Student: The target is SixA, a bacterial phosphohistidine phosphatase, and its site is a patch of helices and neighboring loops. The binder is a nanobody.

Target sequence: MTRRLYLLRHAKSSRDDPQLDDHERPLAPRGRKAARATARWIEEHGVRPDLVLCSSAARARATLDRVLPALGGPRVRVEPGLYHASANDLLERVRALPDEAAAVMLIGHNPGLQELARLLAPPGPATFPTGALATLETGVACWSALAAGGATLTALVLPRALRPD

Starting nanobody: QVQLQESGGGLVQAGGSLRLSCAASGSISRLSFAGWYRQAPGKQREFVAISFTEDEFPAGSVKGRFTISRDNAKNTVYLQMNSLEPEDTAVYYCNVGVNGKDYWGQGTQVTVSA

Modelled complex:
Amino acid sequence: MTRRLYLLRHAKSSRDDPQLDDHERPLAPRGRKAARATARWIEEHGVRPDLVLCSSAARARATLDRVLPALGGPRVRVEPGLYHASANDLLERVRALPDEAAAVMLIGHNPGLQELARLLAPPGPATFPTGALATLETGVACWSALAAGGATLTALVLPRALRPD
Amino acid sequence: QVQLQESGGGLVQAGGSLRLSCAASGSISRLSFAGWYRQAPGKQREFVAISFTEDEFPAGSVKGRFTISRDNAKNTVYLQMNSLEPEDTAVYYCNVGVNGKDYWGQGTQVTVSA
Repeated sequence: MTRRLYLLRHAKSSRDDPQLDDHERPLAPRGRKAARATARWIEEHGVRPDLVLCSSAARARATLDRVLPALGGPRVRVEPGLYHASANDLLERVRALPDEAAAVMLIGHNPGLQELARLLAPPGPATFPTGALATLETGVACWSALAAGGATLTALVLPRALRPD
Repeated sequence: QVQLQESGGGLVQAGGSLRLSCAASGSISRLSFAGWYRQAPGKQREFVAISFTEDEFPAGSVKGRFTISRDNAKNTVYLQMNSLEPEDTAVYYCNVGVNGKDYWGQGTQVTVSA
């Protein structure tokens, strides 16, 4: 049995309004374009999670909105605990996933997402810019058995490699 | 601009202990992560342990025997290896992150005799 963990770093955000709280920063125009290109890649390569967990940050939710039509109807949860979660916070959350969800996507932030990928599938991705999507595969029988080094990085999608323009 | 020096390897009998050190020098404000890998002859490089700013994570195969730690003031990472077994024989490499770049040491030999 192969379990899959998809790690999606939110698309590029805007700093045009410096008075907005970080949590409320929206996507930049380039981020919106990159998210659409990622959605096309998701559809073409059959990325079909059973469950999506998304950070409560506006930029993460906006990224979710743009990829969700391509994901094939997953259950979706917006979780404040993913906002700037550490690698350990993310690992503990992943170990608590329902076992019937064999494929799960996390939409969140760095450094936590890149560190989680390094932790689970070392040495991990050397770069994990906004909009990047990593696919990790593991053979654990249940999510609570997932540990450091317990996965393989099988795909890394960088938004510049997908430029639609 | 960053150089890594591993040390502390050598020959040890099964059941013994070694402490590896990896000192980073050059233009360094801090290490964003630090880790250890190993490679036995004819085998693929294997993850051993990694440390982030707040947390340390050993590989399952060495959990309870190996401990990674850091001295951030010296930009140095350590691997304490206890209860060594012949299967731990390998070249051990440190890997660190500085300013968004990965750096690898040249390796230090650990040999565990039966």

How do the two meet?

Tutor: Every structure and outcome here is computed, and none has been confirmed by experiment. Numbering is sequential along each chain, with no antibody scheme.

The target's R118 touches the binder's F33 in CDR1 and forms a salt bridge with D102 in CDR3. From CDR2, F52 lies against the target's A87, E115, R118 and L119, D55 against N88, and F57 against N88, L91 and L119. The framework covers the target's loops, with Y37 on P122 and P123, and F47 on P122, A148 and G149.

Student: What happens with the binder mutations G97L and G100N together in CDR3?

Tutor: The pair is predicted to strengthen binding, and this candidate becomes the working design. G97 has no steady contact and G100 only grazes the target's A126, whereas L97 rests on R118 and A126, and N100 on T127. The pose shifts, bringing the binder's F33, I50 and W104 against E115, L119 and P123 respectively, while F52 leaves R118 and F57 leaves L91. The new side chains probably fill empty space, but neither can take the credit alone.

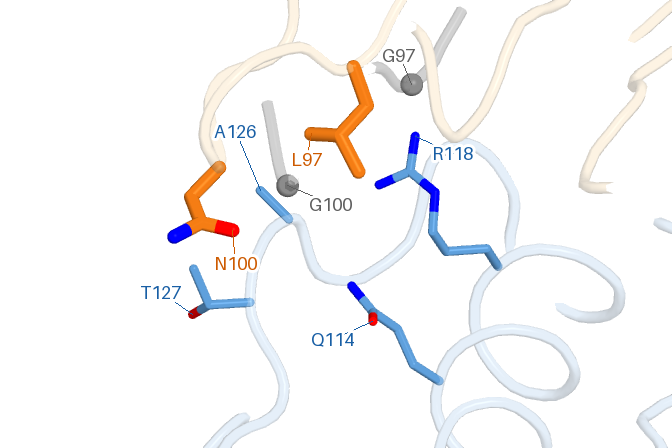
G97L and G100N, with old side chains in gray, new ones in orange and the target's Q114, R118, A126 and T127 in blue. Throughout, dashed lines are the polar contacts of just the one model drawn; the text counts only contacts that most of the models share.

Student: From there, what does L97R do?

Tutor: It comes out behind in the prediction. Leucine's packing on the target's R118 and A126 gives way to a positive charge near R118, which likely repels it. The binder's N100 also loses touch with T127.

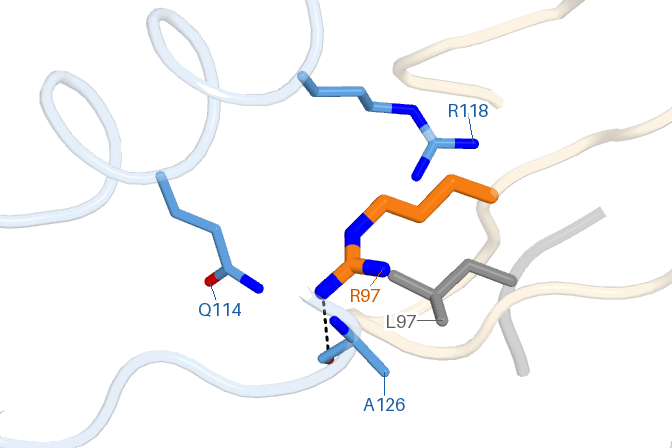
L97R beside the target's Q114, R118 and A126.

Student: And F33K in CDR1?

Tutor: The modelled interface deteriorates sharply. Phenylalanine lies against the target's E115 and R118, but with lysine the binder has no reliable placement. A positive charge may be unwelcome so near R118, even with E115 close by.

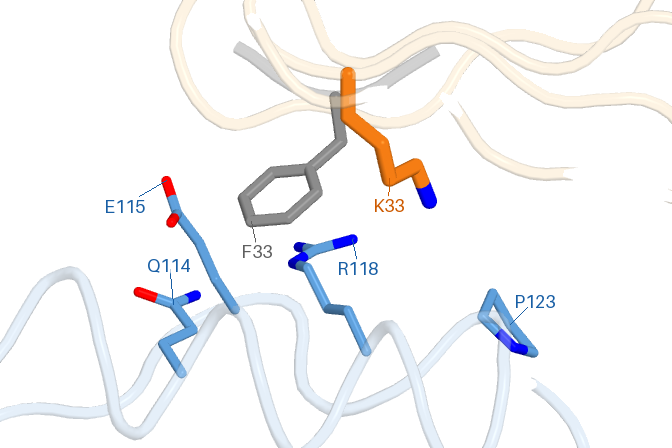
F33K with the target's Q114, E115, R118 and P123.

Student: How does N100D fare?

Tutor: It is computed to be highly unfavorable. Asparagine touches the target's T127, while aspartate leaves the binding arrangement uncertain. Their shapes are similar, so the trouble may be the added charge or the loss of the amide's hydrogen bond donor.

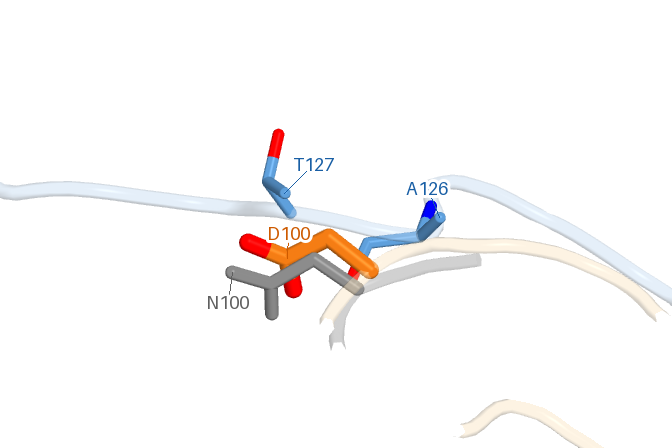
N100D laid onto the earlier design's pose, near the target's A126 and T127.

Student: What about F33A combined with N100Y?

Tutor: That candidate is predicted to destabilize the complex greatly. It removes the ring lying on the target's E115 and R118 and adds a bulky one where asparagine meets T127. No dependable pose emerges, and the two effects cannot be separated.

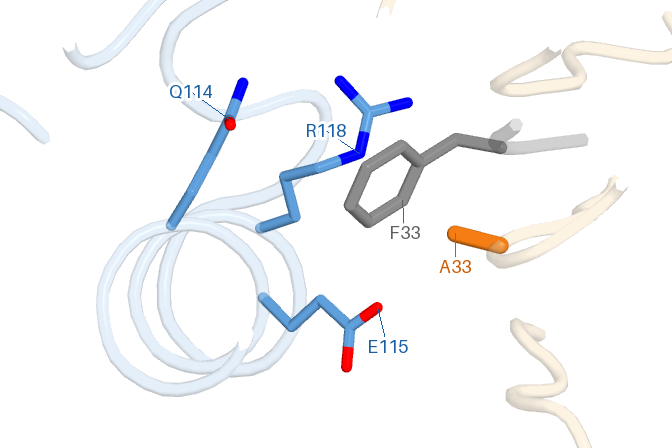
F33A near the target's Q114, E115 and R118.

Student: What does D102L do in CDR3?

Tutor: It is predicted to weaken binding severely. Leucine cannot replace aspartate's salt bridge to the target's R118, which plausibly explains why the binder no longer settles into a clear position.

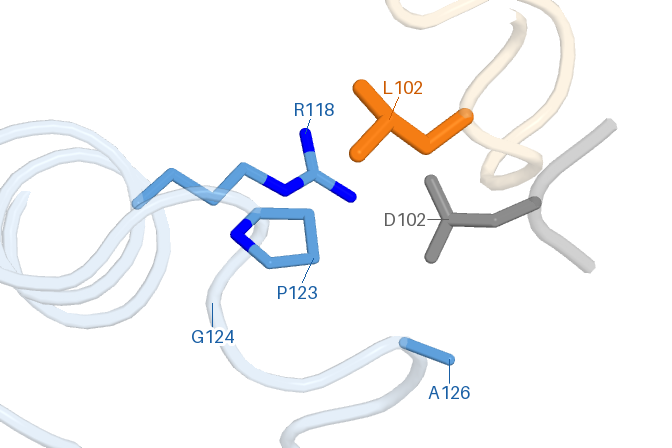
D102L with the target's R118, P123, G124 and A126.

Student: And an aromatic ring there, D102F?

Tutor: This also falls far behind in the prediction. A ring can stack against arginine in principle, but no trustworthy arrangement appears in which it makes up for the salt bridge to the target's R118.

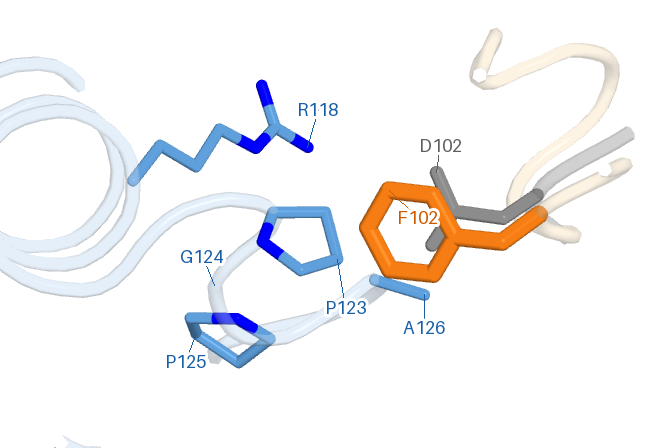
D102F beside the target's R118 and P123 through A126.

Student: How about F33L?

Tutor: It is computed to be unfavorable. Leucine still touches the target's E115 and R118, and the binder's N95 gains a hydrogen bond to R118, but its I50 comes away from L119. The altered shape may disturb nearby packing, though these mixed changes do not settle the cause.

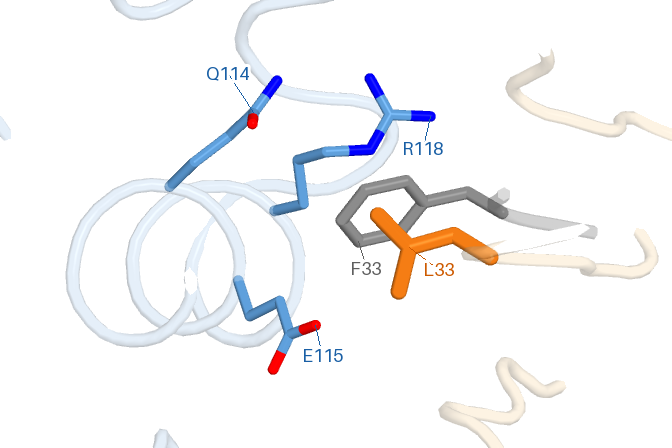
F33L with the target's Q114, E115 and R118.

Student: What comes of pairing L97A with N100D?

Tutor: The modelled interface deteriorates badly. The side chains that meet the target's R118, A126 and T127 are replaced, and the pose becomes uncertain. N100D alone already does comparable damage, so this says little about the alanine.

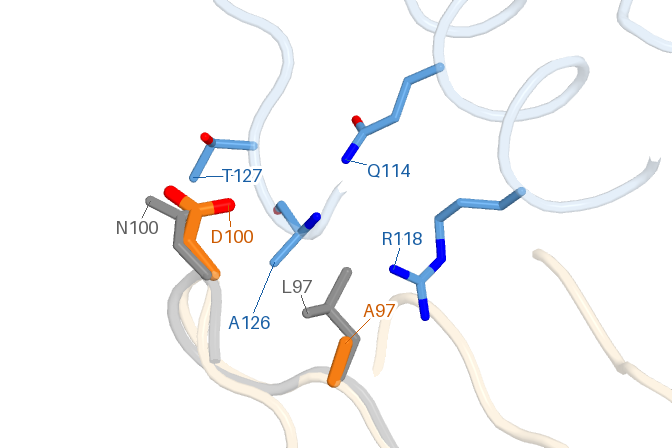
L97A and N100D laid onto the earlier design's pose, with the target's Q114, R118, A126 and T127.

Student: Turning to CDR2, what about F52K?

Tutor: Predicted binding is essentially unchanged, so the working design keeps F52. Phenylalanine touches the target's A87 and E115, while lysine gives up A87, stays against E115 and forms a salt bridge with it. The charge pair may roughly repay the lost packing.

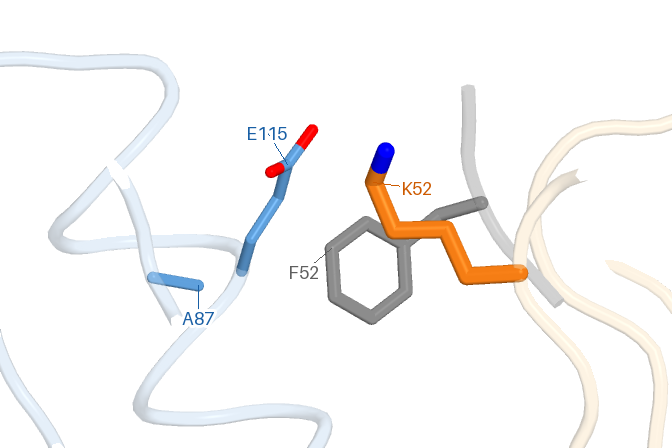
F52K beside the target's A87 and E115.

Student: What is the effect of D102G?

Tutor: It is predicted to destabilize the complex markedly. Glycine has no side chain to pair with the target's R118 and may also loosen CDR3. The binder cannot be placed with confidence.

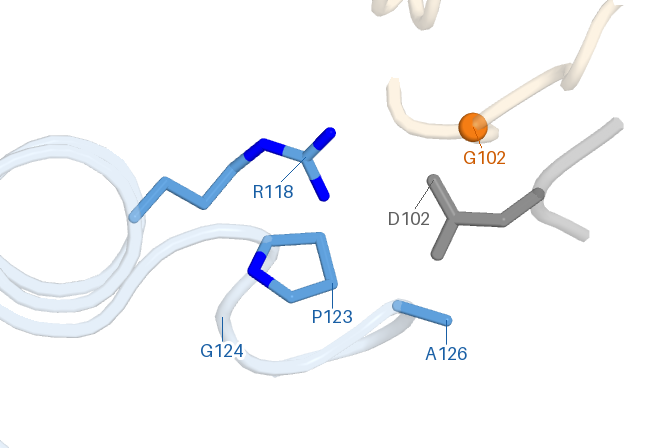
D102G near the target's R118, P123, G124 and A126.

Student: And L97Q?

Tutor: That candidate comes out far behind in the prediction. Glutamine puts a polar amide where leucine offers a nonpolar surface to the target's R118 and A126, which may suit the spot poorly. With no reliable pose, the contacts cannot explain why it fares worse than arginine.

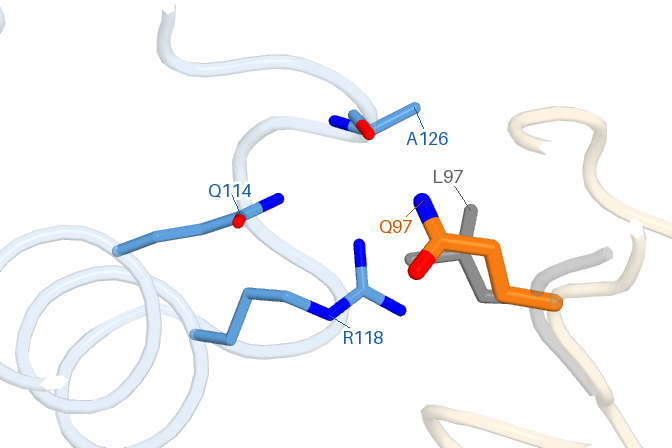
L97Q laid onto the earlier design's pose, beside the target's Q114, R118 and A126.

Student: What does D102T give?

Tutor: It is computed to be very unfavorable, with no clear docking position. Threonine is polar but neutral, so it cannot form a salt bridge with the target's R118. Together with leucine, phenylalanine and glycine, it suggests that the negative charge is what matters here.

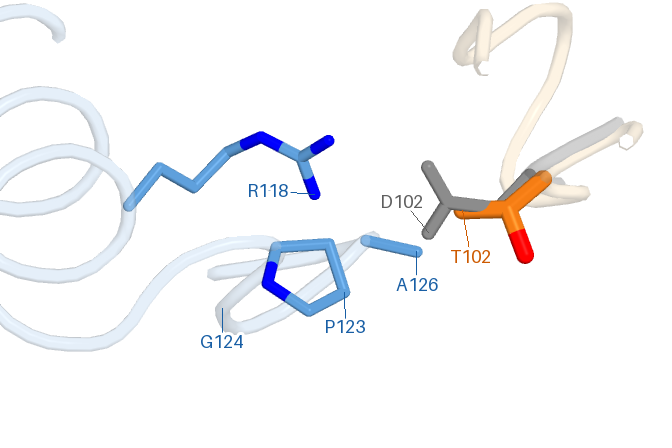
D102T laid onto the earlier design's pose, with the target's R118, P123, G124 and A126.

Student: How does N100F turn out?

Tutor: It is predicted to weaken binding greatly. A large nonpolar ring replaces the amide beside the target's T127, and the placement becomes doubtful. Given the aspartate result, this position seems to prefer something small and neutral.

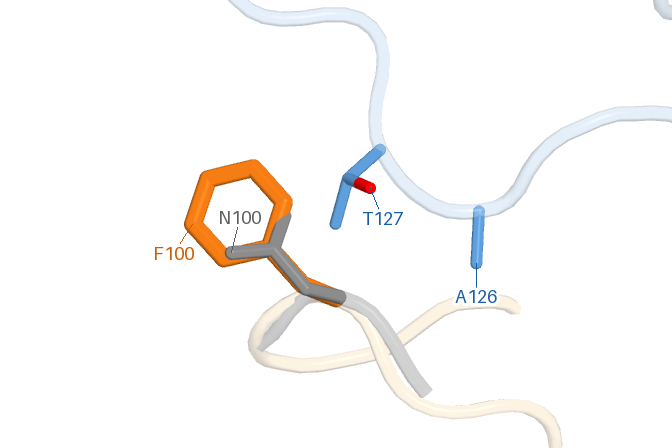
N100F laid onto the earlier design's pose, near the target's A126 and T127.

Student: What about F52Y?

Tutor: The modelled interface deteriorates steeply. Tyrosine adds only a hydroxyl to the ring that meets the target's A87 and E115, yet no convincing pose remains. Since flexible lysine is tolerated, the extra rigid length is a likelier problem than polarity alone.

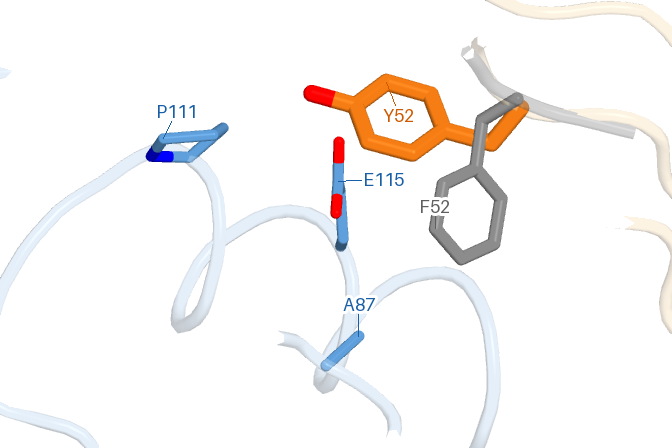
F52Y laid onto the earlier design's pose, with the target's A87, P111 and E115.

Student: And F52L?

Tutor: The modelled interface improves, and F52L joins the working design. Leucine keeps the contacts with the target's A87 and E115 and adds L119, perhaps because a smaller, branched side chain fits these helices better. Elsewhere, the binder's S32 and N95 gain hydrogen bonds to E115 and R118 respectively. Its L97 trades A126 for Q114, while N100 leaves T127 and W104 leaves P123.

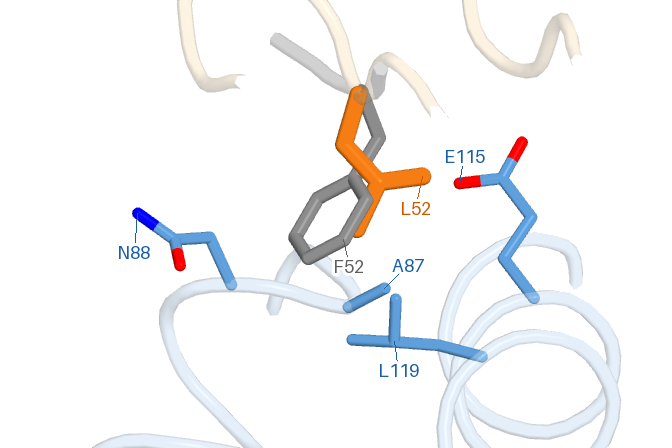
F52L, with the old binder laid onto the new pose, among the target's A87, N88, E115 and L119.

Student: With L52 in place, what does F33S do?

Tutor: It is predicted to strengthen binding substantially, and it is carried forward. The ring's packing on the target's E115 and R118 is replaced by a hydrogen bond from serine to R118. The binder's I50 now reaches R118 too, and its T53 hydrogen bonds to E115 through both backbone and side chain. In exchange, the hydrogen bonds from its S32 to E115 and D55 to N88 disappear, as does L52's contact with A87.

A small polar residue may let CDR2 settle more closely against the helix. The earlier alanine here comes with N100Y and F52, so it is no clean test of size alone.

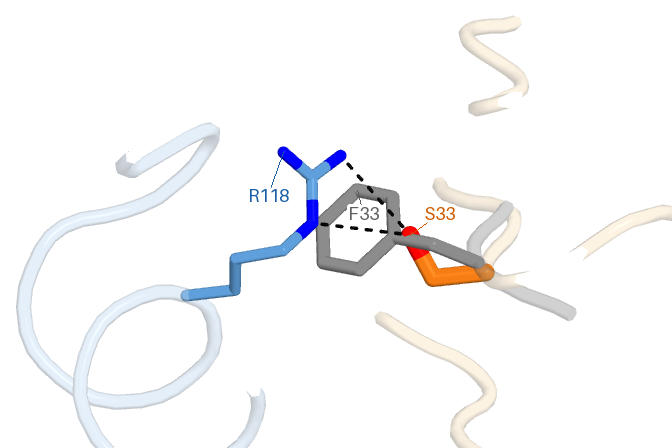
F33S, with the old binder laid onto the new pose, beside the target's R118.

Student: What happens with L97A by itself on this working design?

Tutor: It is computed to be strongly unfavorable, so leucine stays. In this design L97 lies against the target's R118 and A126, whereas alanine hardly reaches R118. The binder's N95 gains a hydrogen bond to R118, apparently too little to offset the lost packing.

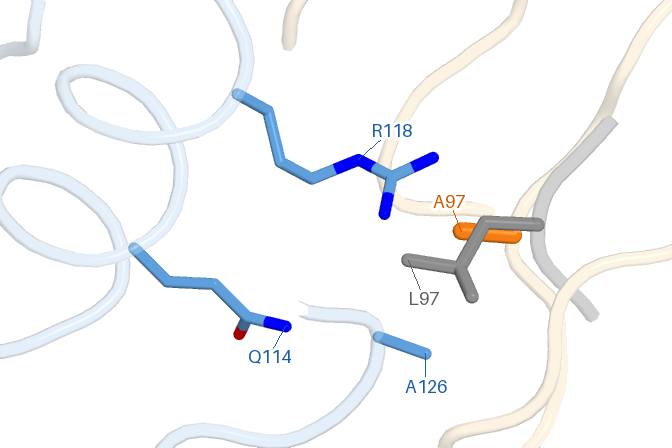
L97A with the target's Q114, R118 and A126.

Student: Which design is best overall?

Tutor: The one carrying F33S, F52L, G97L and G100N. It comes out far ahead of the start in the prediction, and its interface is modelled with confidence.

Its sequence: QVQLQESGGGLVQAGGSLRLSCAASGSISRLSSAGWYRQAPGKQREFVAISLTEDEFPAGSVKGRFTISRDNAKNTVYLQMNSLEPEDTAVYYCNVLVNNKDYWGQGTQVTVSA

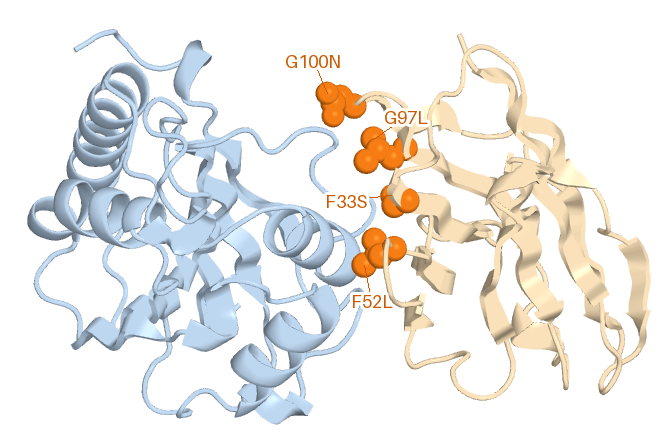
The whole final complex, with the target in pale blue, the binder in pale orange and the side chains that differ from the start as orange spheres.

Student: So what does this target want from a binder?

Tutor: The predictions favor surrounding the target's R118 with complementary partners: aspartate at binder position 102 for a salt bridge, serine at 33 for a hydrogen bond, and L97 and I50 for nonpolar packing.

Along the helices, they favor leucine at 52 against the target's E115 and L119, with the binder's T53 hydrogen bonding to E115 and its D55 and F57 covering the area around N88. At the loops, they favor a small neutral asparagine at 100 beside the target's T127. The framework aromatics Y37, F47 and W104 cover the target's P122 and P123, though no mutation tests them.

The changes to avoid, as predicted, are removing the charge at 102, placing a positive charge at 33 or 97, making 97 small or polar, putting aspartate or a large ring at 100, and using leucine at 33 or tyrosine at 52.